The target is the DNA-binding response regulator of the two-component regulatory system with EnvZ.

Target sequence: MSTKKQILVVDDDIEIKELLSEYLDQAGFSVLTAGEGKEMQRVLATNTPDLIVLDVMMPGDDGFTLCQKIRRTSQVPIIILTANSDEADRIVGLEIGADDYMAKPFSPRELLARIKALLRRSSYTKPTQGRYFMFAHWKLDTLTRQLINQHDNATTELSGSEFNMLKLFVTNPNQVLSRDALSDATRGREALPLERGIDIQLSRLRQKLGDNSKSPTLIKTIRGRGYVLITEVSYDD

Starting minibinder sequence: QPPPNYTKAQLKAALRRFEEEFNLDEDEEGDEEEDERRILAFIRRHSSSPQRFLQKLLILAGTSKRARRAAKRAYRRLQ

Backbone model:
């Protein structure tokens, strides 16, 4: 297992990505890159970086929009790089959930210092990755996308949205997940007027988990905030 | 021949920021005219955006003392 902290650099300029990768690698980091929002989402689906450096000015969704999307499901440290040093843009970046903000052109030495500072003081705990997630008497197999009752080894099929929702919970145990985060995880088809679909999907997932309505439950509703899986989760692989 | 997408003022501001960033004590490792020529070619090749050019130069110079020294010499020639 690598002990290097992993940085994701999101920038549409191929040479900036290559130069930053070399610079940060020399500083002892592992570096991933993405050129725009779709590639970023693919990278995040299979990787768990310890920090994201996110350029604002890109084709498609800009960096502020991408930061908001990341914040729906993750507290990973984010540094936004912007073309404008205006205080208003810095305030907007921090209000949408970025941890730090730098104007371009930035000093690579200053960027490195800010990366190190955020990694040092962040309370962010990297979400767990693995094939199997065990919680209560359940075992989730993320390769076969099946829920296994460990009492009798019976398997329960999960719909695509139920699997994605449960995976988000078990990779973020004891963290409140908003309705937007759950909607995005279930394919993000948005959730336009059908956001009540999340409540239906959650109810179906609770049924499959045997999660009753009043006793201590696995998935609790936090009024006005969202939902939380309250249990110890362990993993394997 | 002048770079297509810079003003001289923009280039000077960019290189001044570079000089301030690196507190330029010279190191005697290797070097020279060939590295300078490659940095100048790099500058010309990436002249389409002054901000992107400066950003690339700053990162490159932070990665290598040879590149930093060559960029400093190139800066002096553009004065």
């Amino acid at each position: 297992m690598s002990t290097k902290k992993q940085i994701l650099v999101v920038d549409d300029d191929i040479e900036i990505k290559e130069l930053l990768s070399e610079y940060l690698d020399q500083a002892g980091f592992s570096v991933l890159t993405a050129g725009e929002g779709k590639e970023m989402q693919r990278v995040l689906a299979t990787n768990t970086p310890d920090l994201i450096v996110l350029d604002v000015m890109m084709p498609g969704d800009d960096g502020f929009t991408l930061c908001q999307k990341i914040r729906r499901t993750s507290q990973v440290p984010i540094i936004i790089l912007t073309a404008n040093s205006d205080e208003a843009d810095r305030i907007v970046g921090l209000e949408i959930g970025a941890d730090d903000y730098m104007a371009k052109p930035f000093s690579p030495r200053e960027l490195l210092a800010r990366i190190k500072a955020l990694l040092r003081r962040s309370s962010y705990t990297k979400p767990t990755q693995g094939r199997y997630f065990m919680f209560a008497h359940w075992k989730l197999d993320t390769l076969t996308r099946q829920l296994i009752n460990q009492h009798d080894n019976a398997t329960t099929e999960l719909s695509g949205s139920e699997f994605n929702m449960l995976k988000l919970f078990v990779t973020n145990p004891n963290q409140v997940l908003s309705r937007d985060a759950l909607s995005d995880a279930t394919r993000g088809r948005e959730a336009l007027p059908l956001e009540r679909g999340i409540d239906i999907q959650l109810s179906r997932l609770r049924q499959k988990l045997g999660d009753n309505s009043k006793s201590p439950t696995l998935i609790k509703t936090i009024r006005g905030r969202g939902y939380v899986l309250i249990t110890e989760v362990s993993y394997d692989d | 021949q002048p770079p297509p997408n810079y003003t001289k003022a923009q280039l000077k501001a960019a290189l001044r920021r570079f000089e301030e960033e690196f507190n330029l004590d010279e190191d005697e490792e290797g070097d020279e005219e060939e590295d300078e020529r490659r940095i100048l070619a790099f500058i010309r090749r990436h002249s389409s955006s002054p901000q992107r050019f400066l950003q690339k130069l700053l990162i490159l110079a932070g990665t290598s003392k040879r590149a930093r020294r060559a960029a400093k010499r190139a800066y002096r020639r553009l004065q």

All structures and outcomes here come from computed predictions, with no affinities measured.

## Variant 1

What does E26D/T63L do in the binder's loops?

Result: The variant is inferior by the score, and the parent stays. Binder E26 has no stable contact, and T63 only grazes target Q26. The substitutions shorten an acid and replace a small polar group with a larger nonpolar one. No reliable bound arrangement emerges, which such marginal contacts do not explain.

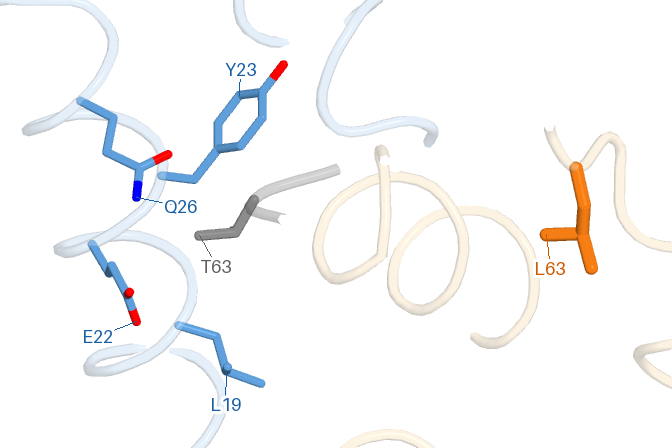
T63L, overlaid on the parent's pose near target L19, E22, Y23 and Q26, with the old side chain gray, the new one orange and target residues blue. Dashes in these pictures mark polar contacts in a single prediction; the text goes by what most predictions agree on, which may be fewer bonds.

## Variant 2

How does R17N/Q55R, in helices 1 and 3, fare?

Result: It is a poorer predicted binder, cannot be placed with confidence and is set aside. In the parent, R17 hydrogen-bonds to the backbone of target P105. Binder Q55 lies against target I16, P105 and F106 and hydrogen-bonds to the F106 backbone. Asparagine may lack the reach of R17, while arginine may be too long for the space Q55 fills.

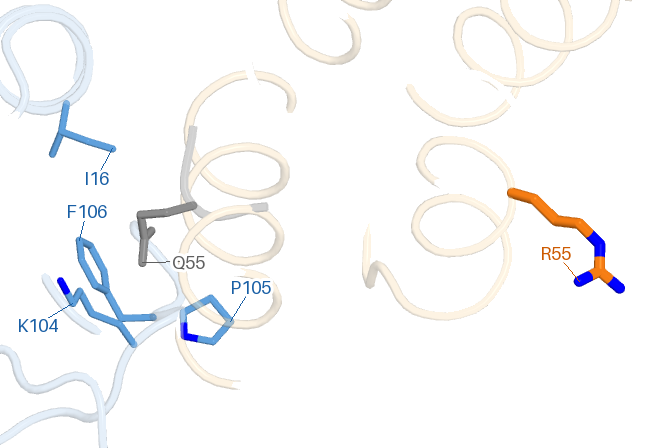
Q55R on the parent's pose, beside target I16, P105 and F106.

## Variant 3

What happens with R52Y/K56V in helix 3?

Result: The modelled interaction gets weaker, so the parent is kept. Binder R52 forms salt bridges with target D12 and D13. Binder K56 pairs with target D13 and E15 and rests against I16 and L19. Neither replacement carries a positive charge for this acidic patch, a plausible reason that the variant's position becomes uncertain.

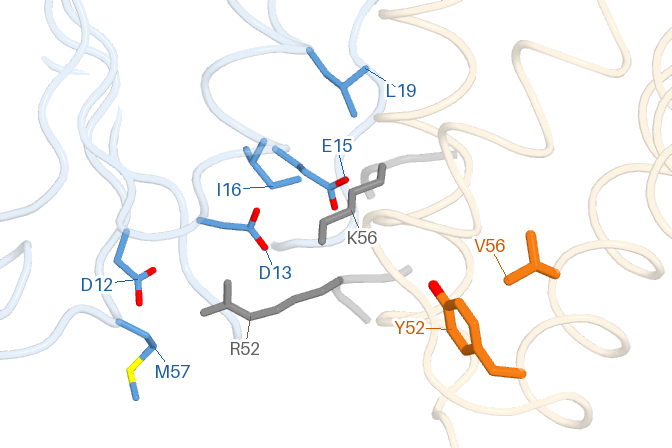
R52Y/K56V on the parent's pose, near target D12, D13, E15, I16 and L19.

## Variant 4

How does L54V/Q55A/T63N, in helix 3 and the following loop, compare?

Result: The predicted effect is negative, and the variant, which has no dependable pose, is dropped. Binder L54 and T63 contribute little direct contact, making Q55A the likeliest cause. Alanine has no amide to offer the backbone of target F106 and much less surface to lay against P105.

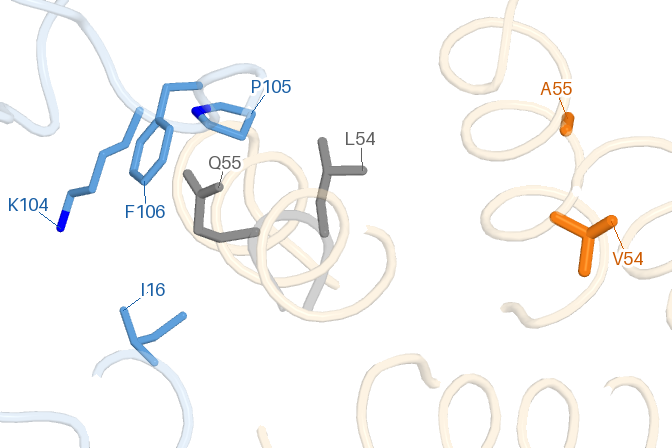
L54V/Q55A on the parent's pose, near target I16, P105 and F106.

## Variant 5

What follows from R17Y/E21S/Q55A, in helices 1 and 3?

Result: This combination is inferior by the score and leaves the parent in place. The original binder residues hydrogen-bond along one target loop: R17 to P105, Q55 to F106 and E21 to S107. Altering them together may remove the loop's polar anchors, and the model finds no convincing placement.

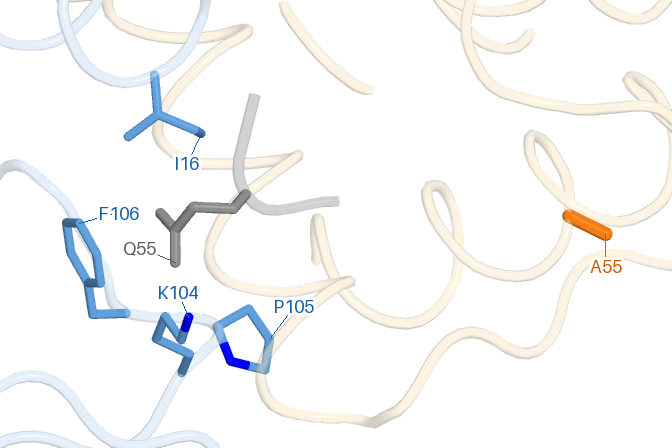
Q55A overlaid on the parent's pose, beside target I16, P105 and F106.

## Variant 6

What is the effect of E21T/Q55M/L58M, in the same helices?

Result: The modelled interaction weakens, the pose is unreliable, and the parent remains. Methionine roughly matches binder Q55 in size but cannot donate its hydrogen bond to target F106, suggesting that bulk alone may not suffice. However, the variant also disturbs binder E21 at target S107 and binder L58 at target P105, so the cause is unresolved.

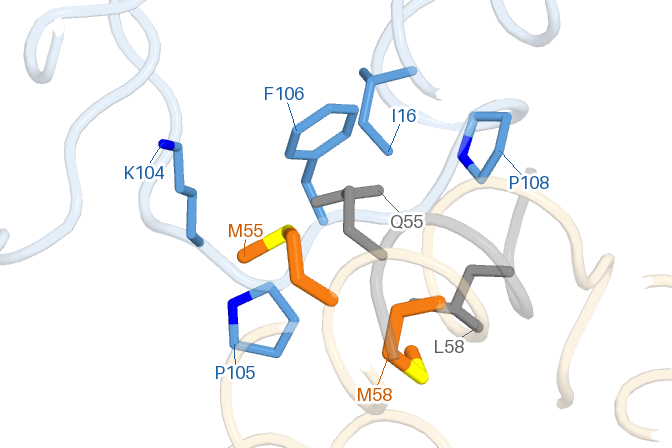
Q55M/L58M near target I16, P105, F106 and P108.

## Variant 7

How does P50L/L58F in helix 3 perform?

Result: It is a better predicted binder and becomes the parent. The binder shifts: where L58 met target P105, F58 lies against S107 and P108. Binder E36, in helix 2, gains a hydrogen bond to target S107 and a salt bridge with R109. Meanwhile, binder R52 loses its bridge to target D12, and Q55 leaves target I16.

An aromatic face suits a proline ring, which may favor the new arrangement. Position 50 makes no lasting contact with either side chain, but replacing proline could alter the helix, so neither substitution gets sole credit.

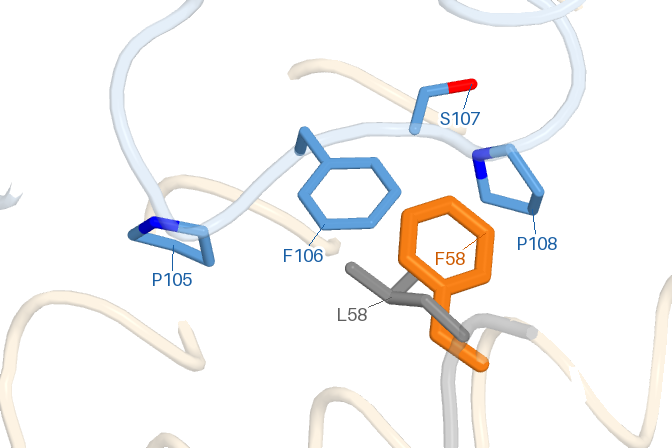
L58F beside target P105, F106, S107 and P108.

## Variant 8

What does F58I/L60P/S64H do in helices 3 and 4?

Result: The predicted effect is strongly negative, with no trustworthy pose, and the parent stands. Isoleucine removes the binder's ring from target S107 and P108. Proline replaces a leucine that touches target L19 and probably distorts helix 3, since it cannot donate a backbone hydrogen bond. Binder S64 only brushes target Q26 and seems less likely to matter.

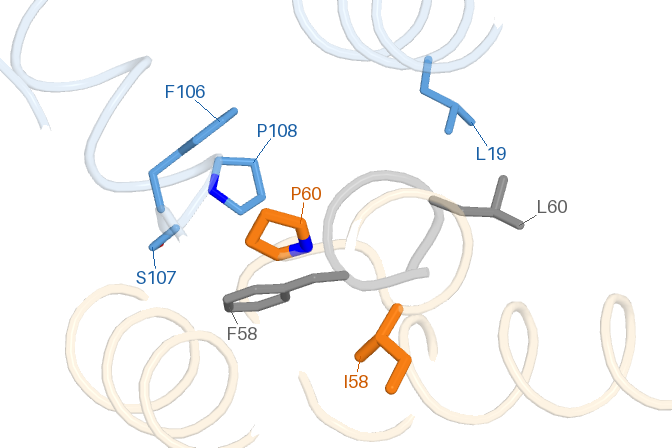
F58I/L60P on the parent's pose, near target L19, S107 and P108.

## Variant 9

How does E32D/I59Y, in helices 2 and 3, compare?

Result: It is far inferior by the score and is discarded. Binder E32 hardly reaches target R109, and aspartate preserves its charge. Binder I59, however, nestles among target L19, L20 and P108. Tyrosine's larger ring and polar hydroxyl may fit this hydrophobic site badly, which could explain why no clear binding arrangement remains.

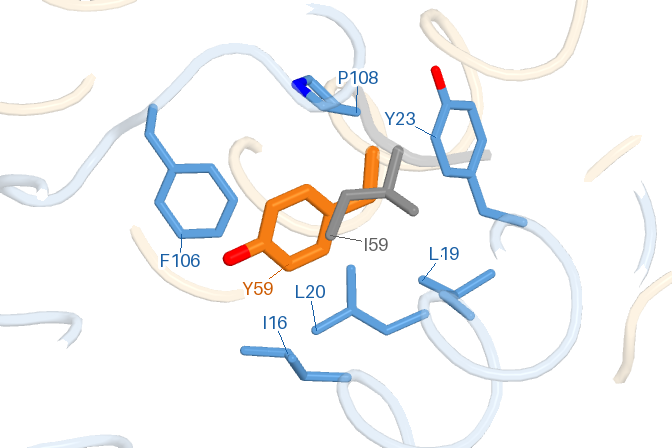
I59Y among target L19, L20, Y23, F106 and P108.

## Variant 10

What comes of E32F/K56L, also in helices 2 and 3?

Result: The modelled interaction gets much weaker and the placement doubtful, so the parent is retained. Leucine could preserve some of binder K56's nonpolar contact with target I16 and L19, but cannot pair with D13 or E15. E32F also removes an acid near target R109, though that contact is faint.

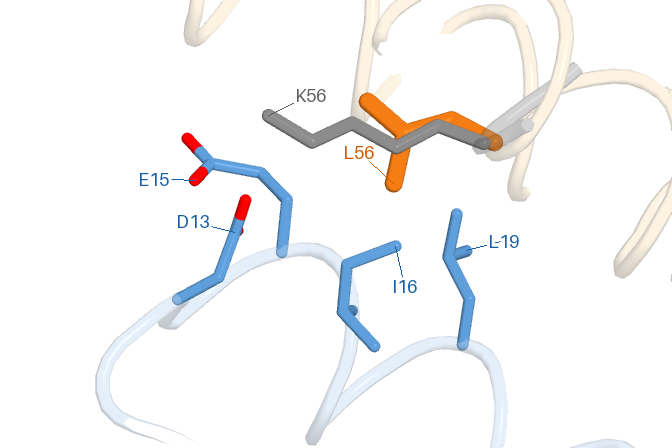
K56L beside target D13, E15, I16 and L19.

## Variant 11

How does E36V/Q55H/K56L fare in these helices?

Result: It is a much poorer predicted binder and is not carried forward. Binder V36 cannot make glutamate's bonds to target S107 and R109, and L56 cannot bridge to target D13 and E15. Histidine at 55 can donate a hydrogen bond, but its rigid ring may miss the target F106 backbone. Any of these changes could account for the unsettled pose.

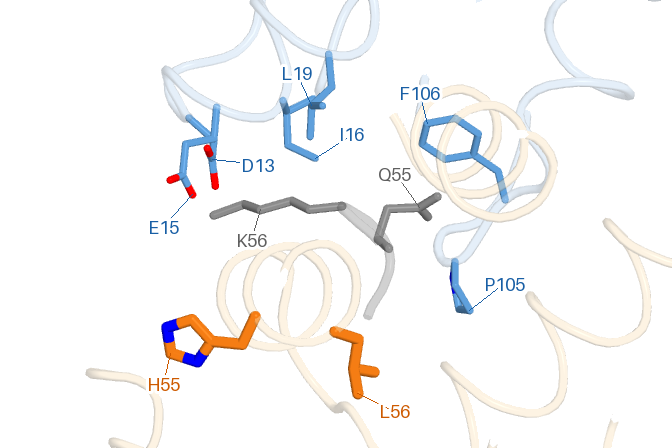
Q55H/K56L on the parent's pose, near target D13, E15, P105 and F106.

## Variant 12

What happens with E32A/R44P in helix 2, combined with F58M?

Result: The predicted effect of E32A/R44P/F58M is negative, and the parent stays. The binder moves, with M58 keeping target P108 but losing S107. Binder position 44 loses its contact with target P105, and position 32 its slight touch on R109. Methionine may cover the loop less well than a ring, although a proline in helix 2 could also be responsible.

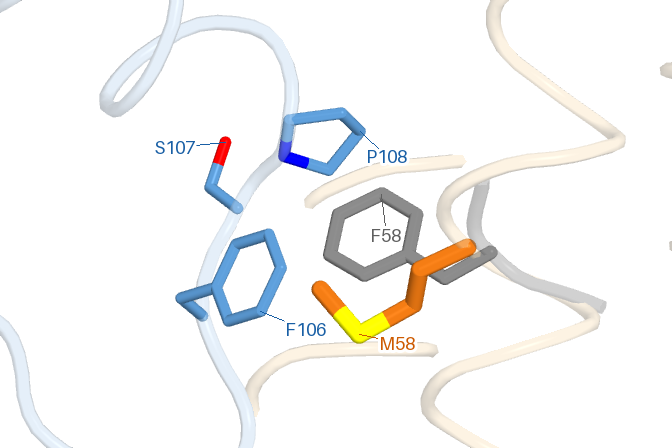
F58M beside target F106, S107 and P108.

## Variant 13

What does Q1K/K56L, at the N-terminus and in helix 3, do?

Result: The variant is far inferior by the score, has no credible pose and is set aside. Binder Q1 only skims target E15, so the loss of K56's salt bridges with target D13 and E15 is the likelier explanation. Every K56L variant so far has fared badly, though none tests it alone. A lysine at the terminus apparently cannot compensate.

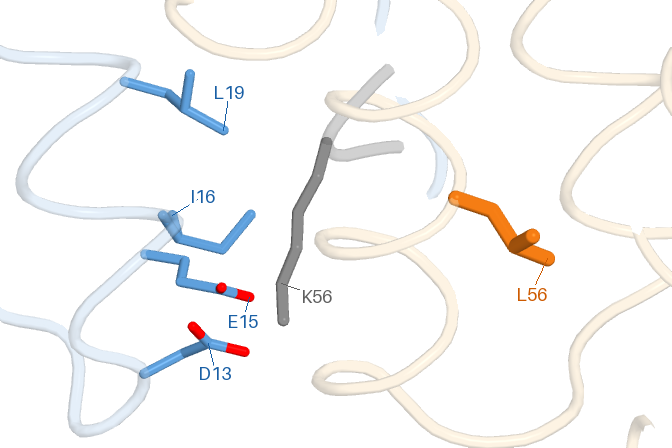
K56L overlaid on the parent's pose, near target D13, E15, I16 and L19.

## Variant 14

How does R16Q/L60R/A74E, across helices 1, 3 and 4, perform?

Result: The modelled interaction gets stronger, making this the new parent. Binder R60 keeps leucine's contact with target L19 and adds a salt bridge to E15, while binder I59 loses touch with target P108. Arginine's nonpolar stem and charged tip plausibly suit a spot where a leucine borders an acid. Binder positions 16 and 74 have no stable contacts before or after, though indirect contributions remain possible.

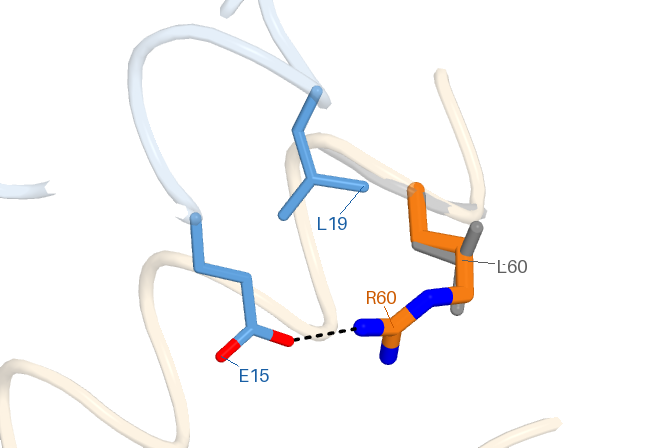
L60R beside target E15 and L19.

## Variant 15

What follows from F22E/H46L/A67L, in helix 1, a loop and helix 4?

Result: The variant is superior by the score and replaces the parent. None of these binder positions holds a steady contact before or after; H46, which hydrogen-bonds to target E15 in the starting design, no longer does so in the parent. The contacts do not explain the gain, which might arise within the binder's own fold.

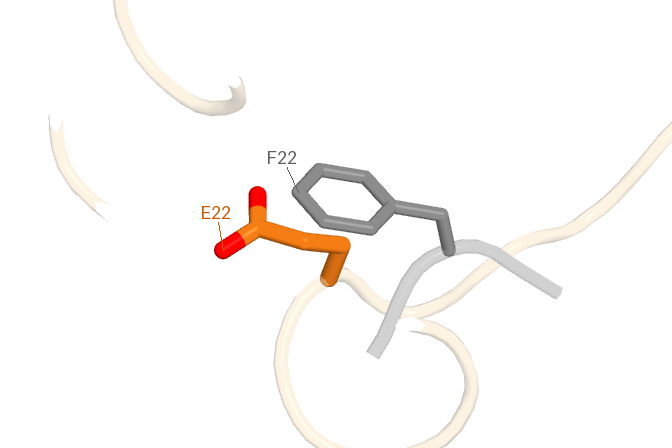
F22E, with no target residue close enough to draw.

## Variant 16

How does R17Q/D27E/L54F, in helix 1, a loop and helix 3, compare?

Result: The predicted effect is about neutral, and the parent is kept. Neither the old nor the new side chains engage the target consistently, and R17 has already lost its original bond to target P105. Binder E32 gains contact with target R109, without evident benefit.

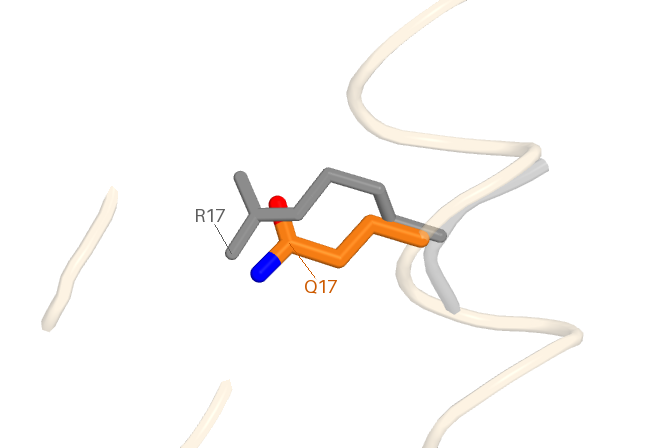
R17Q, with no target residue near enough to show.

## Variant 17

What is the effect of D27E/D35Y, in a loop and helix 2?

Result: It is a far poorer predicted binder, so the parent remains. Neither position has a stable target contact before or after. Elsewhere, binder L40 gains contact with target S107 and binder T63 with target E22, which does not explain the decline. D27E also appears in the neutral variant 16, so suspicion falls on D35Y, without proof.

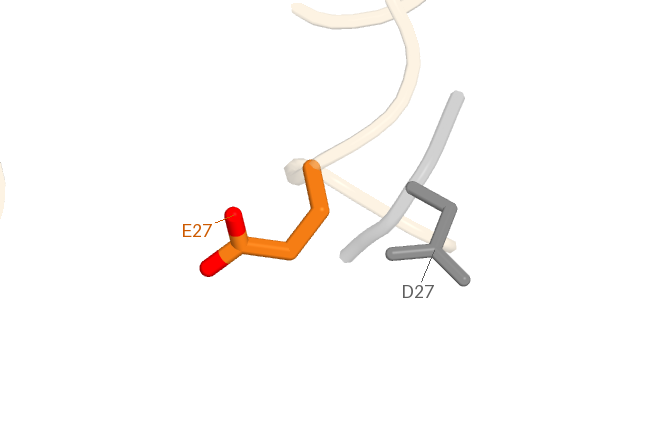
D27E, with the parent laid onto the variant's pose and no target residue close enough to draw.

## What the target wants

The best design is variant 15, carrying R16Q/F22E/H46L/P50L/L58F/L60R/A67L/A74E. It is far superior to the start by the score, and its interface is predicted with confidence.

Final sequence: QPPPNYTKAQLKAALQRFEEEENLDEDEEGDEEEDERRILAFIRRLSSSLQRFLQKLFIRAGTSKRLRRAAKREYRRLQ

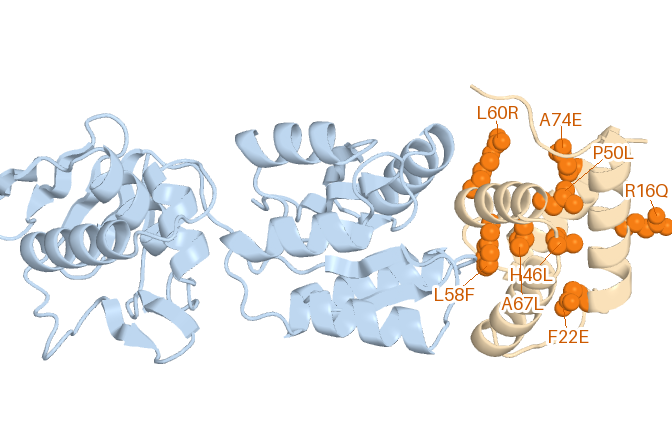
The final complex, with the target pale blue, the binder pale orange and side chains that differ from the start as orange spheres.

The predictions favor a binder that spans the target's D13–L20 stretch and its P105–R109 segment. On the first, they favor lysine at binder position 56, pairing with target D13 and E15 while lying against I16 and L19. Binder I59 supplies a compact hydrophobic side chain for target L19, L20 and F106. Binder R60 covers target L19, although its bridge to E15 does not persist in the final model.

On the second, they favor glutamine at binder position 55 for the target F106 backbone, phenylalanine at 58 against target S107 and P108, and glutamate at 36 for target S107 and R109. Binder L40 and I43 add nonpolar contact around target P105.

The predictions argue against removing the charge at binder position 56, replacing Q55 or F58, putting tyrosine at 59, and inserting proline within the contacting helices. These preferences are inferred from combined substitutions, and positions with no direct contact can still move the predicted outcome considerably.